Student: What is the phenylalanine in the middle of this site?

Tutor: It sits on a helix of the target, the protein-export chaperone SecB from Dyadobacter, beside a strand whose backbone is open to hydrogen bonding. Every structure and binding effect here is computed, not measured.

Student: The target sequence is MASFRIKKVFLVESTFKLDPSVNPGESVEFTLEVVMTNRQTVDETMIISVEVNVNGFGADRIDLLQMAVRMDGLFDLESDLPGPNEDYLANVNAPAIIYPFIREHIASITAKSGIEAILLPPFNFVEQYQKMQERIDAEGEK

The starting minibinder is MKIDLSDLDLDPEFPFNFAGLSPEEAGDFVRQMIEFYKENLSLSYFKNMSDEDIEEIVEQAESLDDEELDKFFYNLFMKIDEQLEELSQ

This is the structural model for those sequences.
């Protein structure tokens, strides 16, 4: 019996805007922001959302590329594993399952564009989770 | 097909934790994840897996202790990274 089941990963948002002045095959530097949220429906389905924001730039051009991609994952939660394991699965393992779809999507879209394809780096969801917990603890000190 | 466990250096920047799963739970999760990627993620590594390949990988996961499972999942996700790098070339 699994701790939760993977039901679906689907695209919610995909925006791509490339400055038409870019040179064919140009390599673009970029910044990456990864934002995660989760919520549970009435039927105990868990929805994990991973949103990625990419801003591309070069030399003296600061807005060469703007991408936003959000994908949602639907997961059924098995009630036999409550508490810390459930929280960890929702904030680490589930986002880790979703992220490769976003990486593939961005690589595919940028490969079809005028620039050198962008492959997002691996993302450390464990570190992200630890940072989130540290911030919650600091706020709770008040 | 088997996931290579000889890579003993876990990358602390890409760890995840499935510790505490029973053998049956580990196998079930691995099966559903691989079948999900095979159906939904356009990477040849998963697309080319036969049903027999999947069964062998599931049986492997069912035989692993917690430390070996961590290495197993790490190396499975590294296959994704390798495939994505091939797409970007």
């Amino acid at each position: 019996m699994a701790s939760f089941r993977i039901k679906k990963v689907f695209l919610v948002e995909s925006t791509f805007k490339l400055d038409p002045s870019v040179n064919p095959g140009e390599s673009v530097e970029f910044t990456l922001e990864v934002v995660m949220t989760n919520r549970q429906t009435v039927d105990e389905t868990m929805i994990i959302s991973v949103e990625v924001n990419v801003n591309g730039f070069g030399a003296d051009r600061i807005d060469l590329l703007q991408m936003a991609v959000r994908m949602d994952g639907l997961f059924d939660l098995e009630s036999d594993l409550p508490g810390p394991n459930e929280d960890y699965l929702a904030n680490v393992n589930a986002p880790a399952i979703i992220y490769p779809f976003i990486r593939e999507h961005i690589a595919s879209i940028t490969a079809k564009s005028g620039i050198e394809a962008i492959l997002l780096p691996p993302f450390n969801f464990v570190e992200q989770y630890q940072k989130m917990q540290e911030r919650i603890d600091a706020e709770g000190e008040k | 097909m088997k996931i290579d466990l000889s890579d003993l250096d876990l990358d602390p920047e890409f760890p995840f934790n499935f510790a505490g799963l029973s053998p049956e739970e580990a196998g079930d999760f691995v099966r559903q994840m691989i079948e999900f990627y095979k159906e939904n993620l356009s990477l040849s590594y998963f697309k080319n897996m036969s049903d027999e390949d999947i069964e062998e990988i599931v049986e492997q996961a069912e035989s692993l202790d917690d430390e070996e499972l961590d290495k197993f999942f790490y190396n499975l996700f590294m296959k994704i990274d390798e495939q994505l790098e091939e797409l970007s070339q």

How do they meet?

Tutor: That phenylalanine is target Phe101. Binder helix 1 covers it and the neighboring strand, helix 4 lies by target Pro100, Arg103 and Leu119, and an early binder loop reaches target Asn93.

Student: What does the binder mutant p.Phe36Asp + p.Tyr37Leu do?

Tutor: It ranks far lower than the start. Both helix 1 rings lay against target Phe101, with Phe36 also touching target Ile6, Lys8 and Val9, and Tyr37 hydrogen-bonding to the target's Ile97 backbone. The mutant cannot be placed reliably, perhaps because this greasy patch has lost its cover.

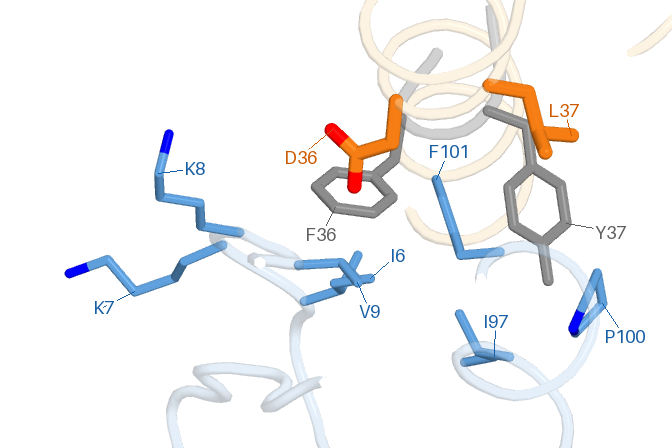
Swaps p.Phe36Asp + p.Tyr37Leu near target Ile6, Ile97 and Phe101, with old side chains gray, new ones orange and target residues blue. The close-ups each come from a single predicted structure, whose polar contacts are dashed; some don't hold up in repeat predictions, and the text doesn't count them.

Student: And p.Phe18Asn + p.Phe29Leu?

Tutor: Predicted affinity increases greatly, making this the current lead. Loop residue 18 moves from target Asn93 to target Tyr88. In helix 1, Leu29 meets target Phe4, while binder Met33 takes over the old ring's contact with target Ile97. The smaller side chain may let the helix settle, though either swap could be responsible.

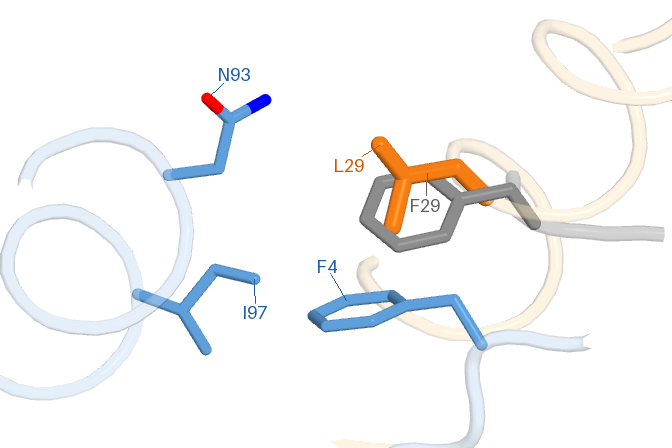
Swap p.Phe29Leu with target Phe4, Asn93 and Ile97.

Student: What about p.Glu25Arg + p.Leu84Met?

Tutor: It is expected to be a much weaker binder. In helix 1, residue 25 leaves target Pro84 for target Ala2 and Leu81. In helix 4, Met84 keeps target Arg103 and Leu119 but trades Glu104 for Pro100. Binder Leu21 and Glu85 also lose contacts, so the cost may be spread out.

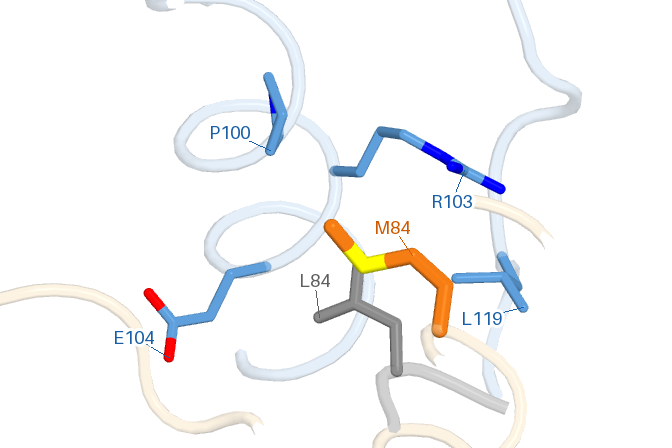
Swap p.Leu84Met with target Pro100, Arg103, Glu104 and Leu119.

Student: How does p.Phe16Leu + p.Ser22Thr + p.Ser88Tyr fare?

Tutor: It ranks higher and becomes the current lead. Binder Ser88, in helix 4, only grazed the target. Tyrosine hydrogen-bonds to target Glu104 and rests on Ala107, Ser108 and Ala111, whose small side chains leave room for a ring. That plausibly explains the gain, although it isn't isolated. In the binder loop, Leu16 loosens the contact with target Asn93, and residue 22 stays uninvolved.

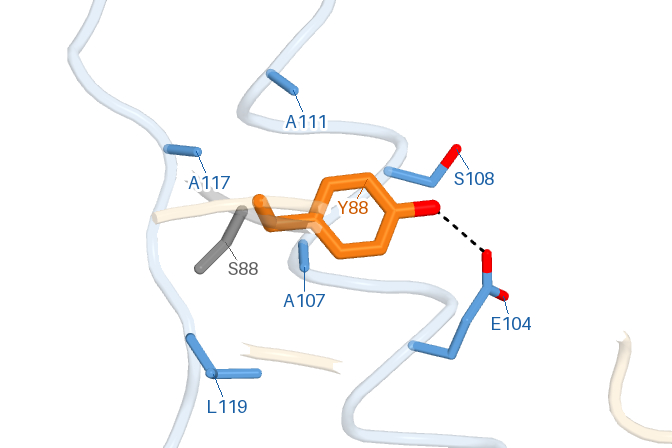
Swap p.Ser88Tyr with target Glu104, Ala107, Ser108 and Ala111.

Student: Then p.Ile80Met + p.Tyr88Arg?

Tutor: These swaps are predicted to destabilize the complex substantially. Met80, in helix 4, still touches target Pro100. Arg88 forms a salt bridge with target Glu116 and meets Leu119, but abandons the tyrosine's site. An exposed ion pair may be poor compensation for a seated ring.

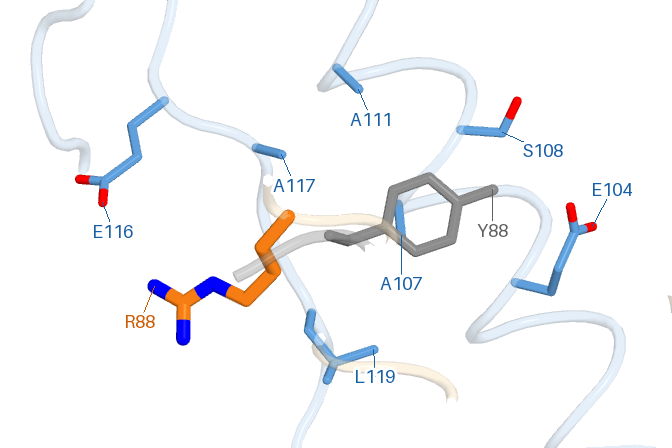
Swap p.Tyr88Arg with target Glu104, Ala111, Glu116 and Leu119.

Student: What happens with p.Leu16Ala + p.Glu25Asp + p.Tyr37Arg?

Tutor: Predicted affinity decreases sharply, and no dependable binding arrangement emerges. Binder residues 16 and 25 had only marginal contacts, so I suspect the loss of Tyr37, whose ring fitted against target Ile97 and Phe101. A charge seems ill suited there.

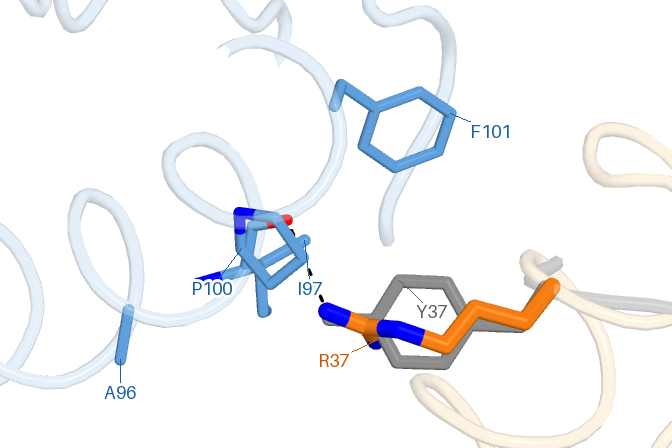
Swap p.Tyr37Arg near target Ile97, Pro100 and Phe101.

Student: And p.Glu25Tyr + p.Asp81Asn?

Tutor: This mutant ranks lower. Residue 25 formerly brushed target Met1; as tyrosine it reaches target Ser3, Gly83 and Pro84 and hydrogen-bonds to Asn93. In helix 4, however, Asn81 reduces the salt bridge with target Arg103 to a neutral hydrogen bond. The lost charge pairing may outweigh the new contacts.

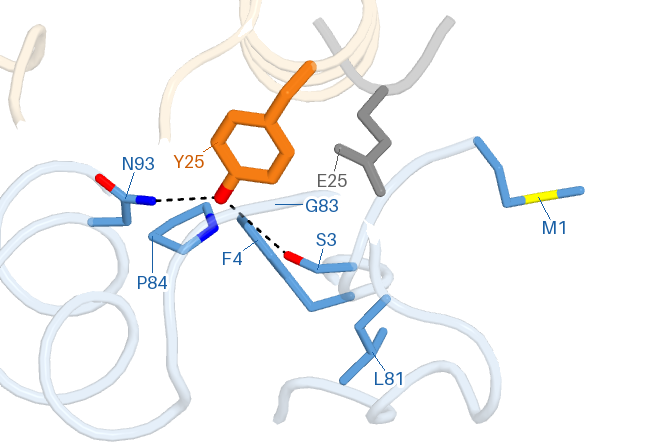
Swap p.Glu25Tyr with target Ser3, Gly83, Pro84 and Asn93.

Student: Where does p.Tyr88Glu + p.Gln89Met land?

Tutor: It ranks far below the current lead. Glu88 gives up the ring's contacts and just skims target Ala117 and Leu119, possibly repelled by target Glu104. At the binder's tip, Met89 loses the glutamine's contact with target Leu119.

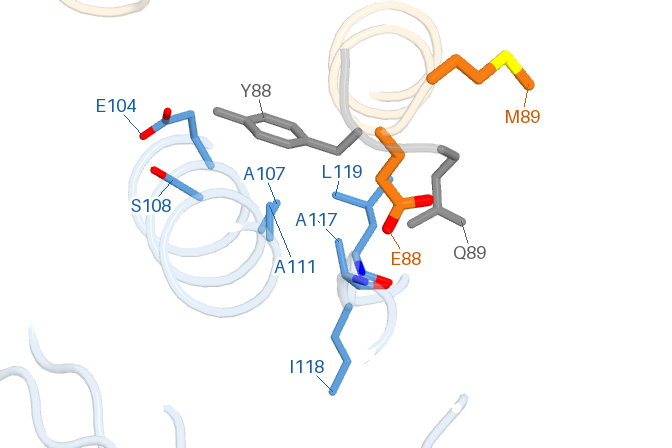
Swaps p.Tyr88Glu + p.Gln89Met near target Glu104, Ala117 and Leu119.

Student: What about p.Gln32Tyr + p.Ile80Asp?

Tutor: Predicted affinity decreases steeply. Gln32, in helix 1, hydrogen-bonded to the backbone of target Phe4 and Ile6; tyrosine keeps only the Ile6 bond. Asp80 drops the contact with target Pro100, a nonpolar ring that offers a charge little. The binder shifts, gaining backbone bonds to target Glu104 but pulling Leu29 off target Phe4.

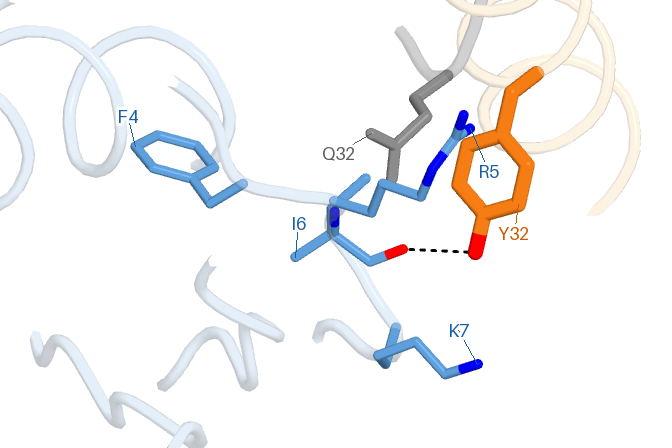
Swap p.Gln32Tyr with target Phe4, Arg5 and Ile6.

Student: And p.Leu16Ile + p.Tyr88Lys?

Tutor: A much weaker binder is expected. Ile16 remains on the fringe of target Asn93. Lys88 touches target Leu119 instead of pairing with Glu104. With either charge, residue 88 leaves the tyrosine's site, suggesting that the ring's fit matters more than electrostatics.

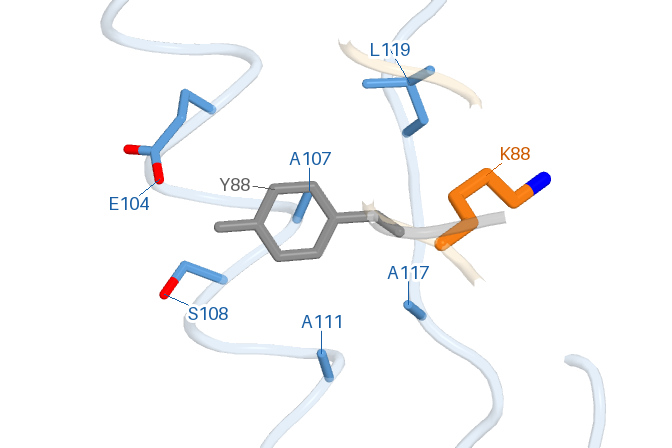
Swap p.Tyr88Lys with target Glu104, Ala107, Ala111 and Leu119.

Student: How about p.Phe36Arg + p.Gln89Phe?

Tutor: The pair is predicted to destabilize the complex severely. Arg36 hydrogen-bonds to the target's Ile6 backbone but loses Lys8, Val9 and Phe101. Phe89 spreads across target Ala117, Ile118 and Leu119, yet this peripheral gain apparently cannot replace the central ring.

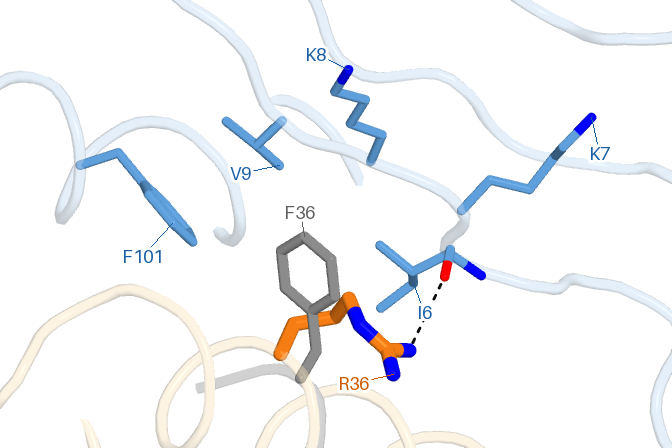
Swap p.Phe36Arg with target Ile6, Lys8, Val9 and Phe101.

Student: What does p.Leu16Met + p.Leu21Met give?

Tutor: Predicted affinity increases, and it becomes the current lead. Both loop leucines made little or no contact. Met16 now lies against target Asn93 and Ala96, and Met21 against target Pro84, perhaps thanks to methionine's longer, flexible chain. Binder Asn17 also gains a hydrogen bond to target Tyr88 and a contact with Val126.

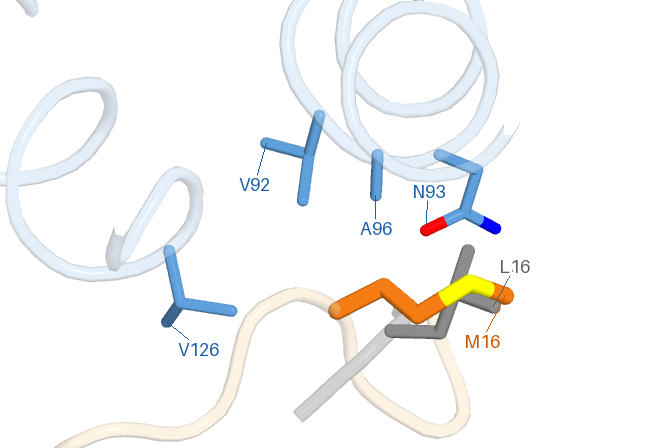
Swap p.Leu16Met with target Val92, Asn93, Ala96 and Val126.

Student: And p.Met33Leu + p.Phe36Leu?

Tutor: It is expected to be a weaker binder. Leu33 still touches target Ile97, though binder Tyr37 loses its nonpolar contact there. Leu36 retains target Ile6 and Phe101 but misses Lys8 and Val9, suggesting that size matters here as well as greasiness.

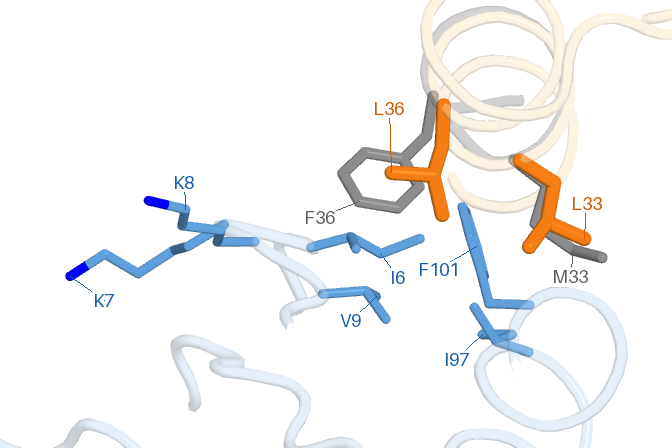
Swaps p.Phe36Leu + p.Met33Leu with target Ile6, Val9, Ile97 and Phe101.

Student: What about p.Met16Leu + p.Glu85Asp?

Tutor: That ranks lower. Leu16 touches target Asn93 and bonds to it through the binder backbone, but loses target Ala96, while binder Asn17 and Ala19 come off target Tyr88. In helix 4, Asp85 hardly reaches target Leu119, which the glutamate touched. Shorter reach at either position could explain it.

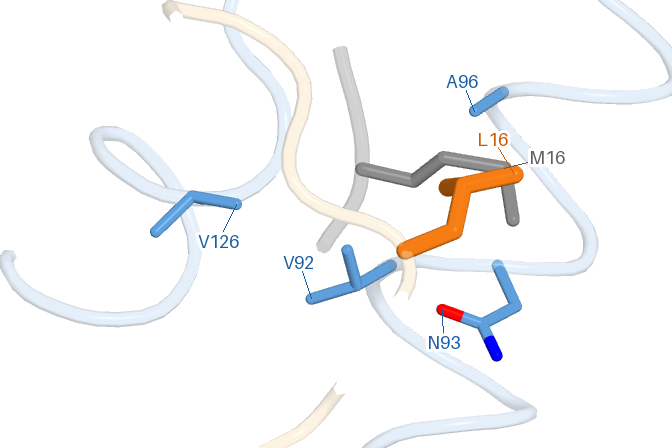
Swap p.Met16Leu with target Asn93, Ala96 and Val126.

Student: How does p.Phe14His + p.Leu29Ala do?

Tutor: Predicted affinity decreases. Loop residue 14 sits loosely by target Asn124 before and after, and Ala29 still meets target Phe4, so the direct contacts explain little. Binder Asn17 and Ala19 again lose target Tyr88, hinting at a rearranged loop.

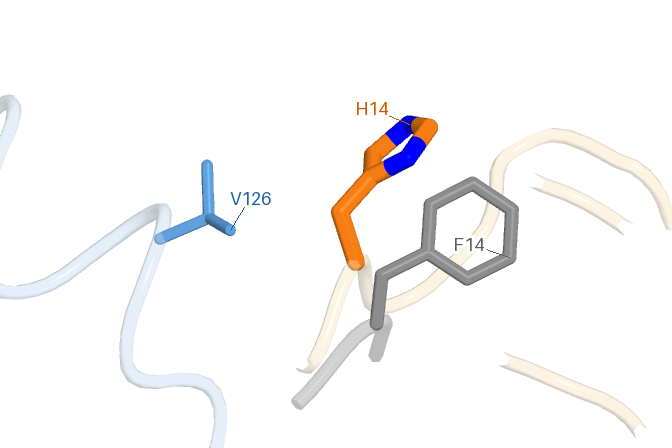
Swap p.Phe14His near target Val126.

Student: And p.Asn17Leu + p.Ile80Val + p.Glu85Asp?

Tutor: It ranks much lower. Leucine cannot make Asn17's hydrogen bond to target Tyr88. It moves onto target Asn93 and Ala96, which binder Met16 vacates. The shorter Val80 and Asp85 only graze target Pro100 and Leu119, respectively. All three swaps may contribute.

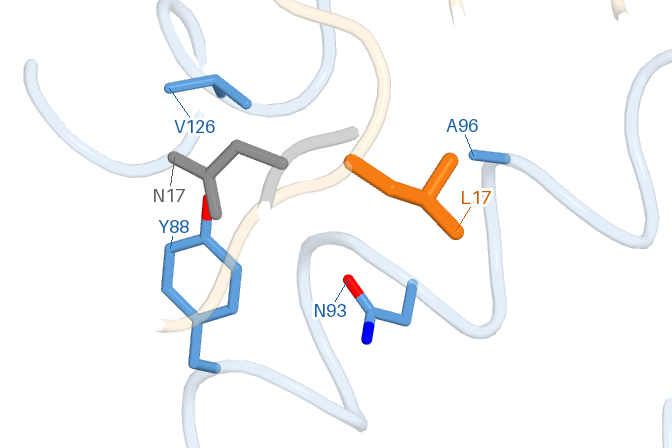
Swap p.Asn17Leu with target Tyr88, Asn93, Ala96 and Val126.

Student: Which design is best overall?

Tutor: The current lead, carrying p.Phe16Met + p.Phe18Asn + p.Leu21Met + p.Ser22Thr + p.Phe29Leu + p.Ser88Tyr. It ranks far higher than the start, with a confidently modelled interface.

Its sequence is MKIDLSDLDLDPEFPMNNAGMTPEEAGDLVRQMIEFYKENLSLSYFKNMSDEDIEEIVEQAESLDDEELDKFFYNLFMKIDEQLEELYQ

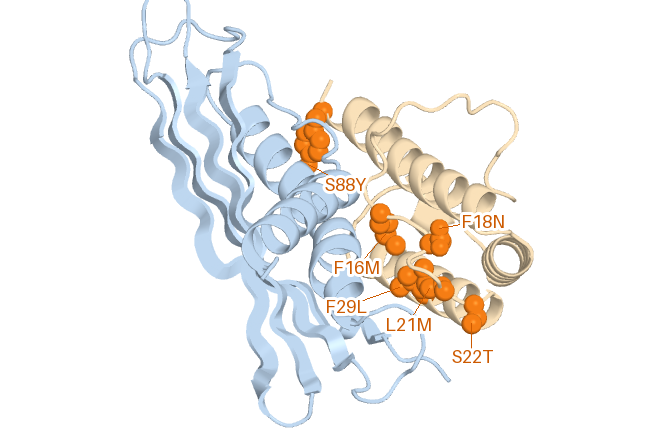
The final complex, with the target pale blue, the binder pale orange and side chains that differ from the start as orange spheres.

Student: So what does this target want from a binder?

Tutor: Swaps always came in groups, so individual preferences are inferences. On binder helix 1, the predictions favor aromatic Phe36 and Tyr37 around target Phe101, Gln32's amide against the strand backbone, and a moderate hydrophobe such as Leu29 at target Phe4.

On helix 4, they favor Ile80 against target Pro100, acidic Asp81 opposite target Arg103, Leu84 and Glu85 reaching target Leu119, and Tyr88 lying over target Ala107 and Ala111 while bonding to Glu104. In the binder loop, they favor flexible methionines at 16 and 21, with polar Asn17 facing target Tyr88.

They disfavor charges at binder positions 36, 37, 80 and 88, shortening side chains that only just reach the target, and trading a central contact for extra ones at the rim.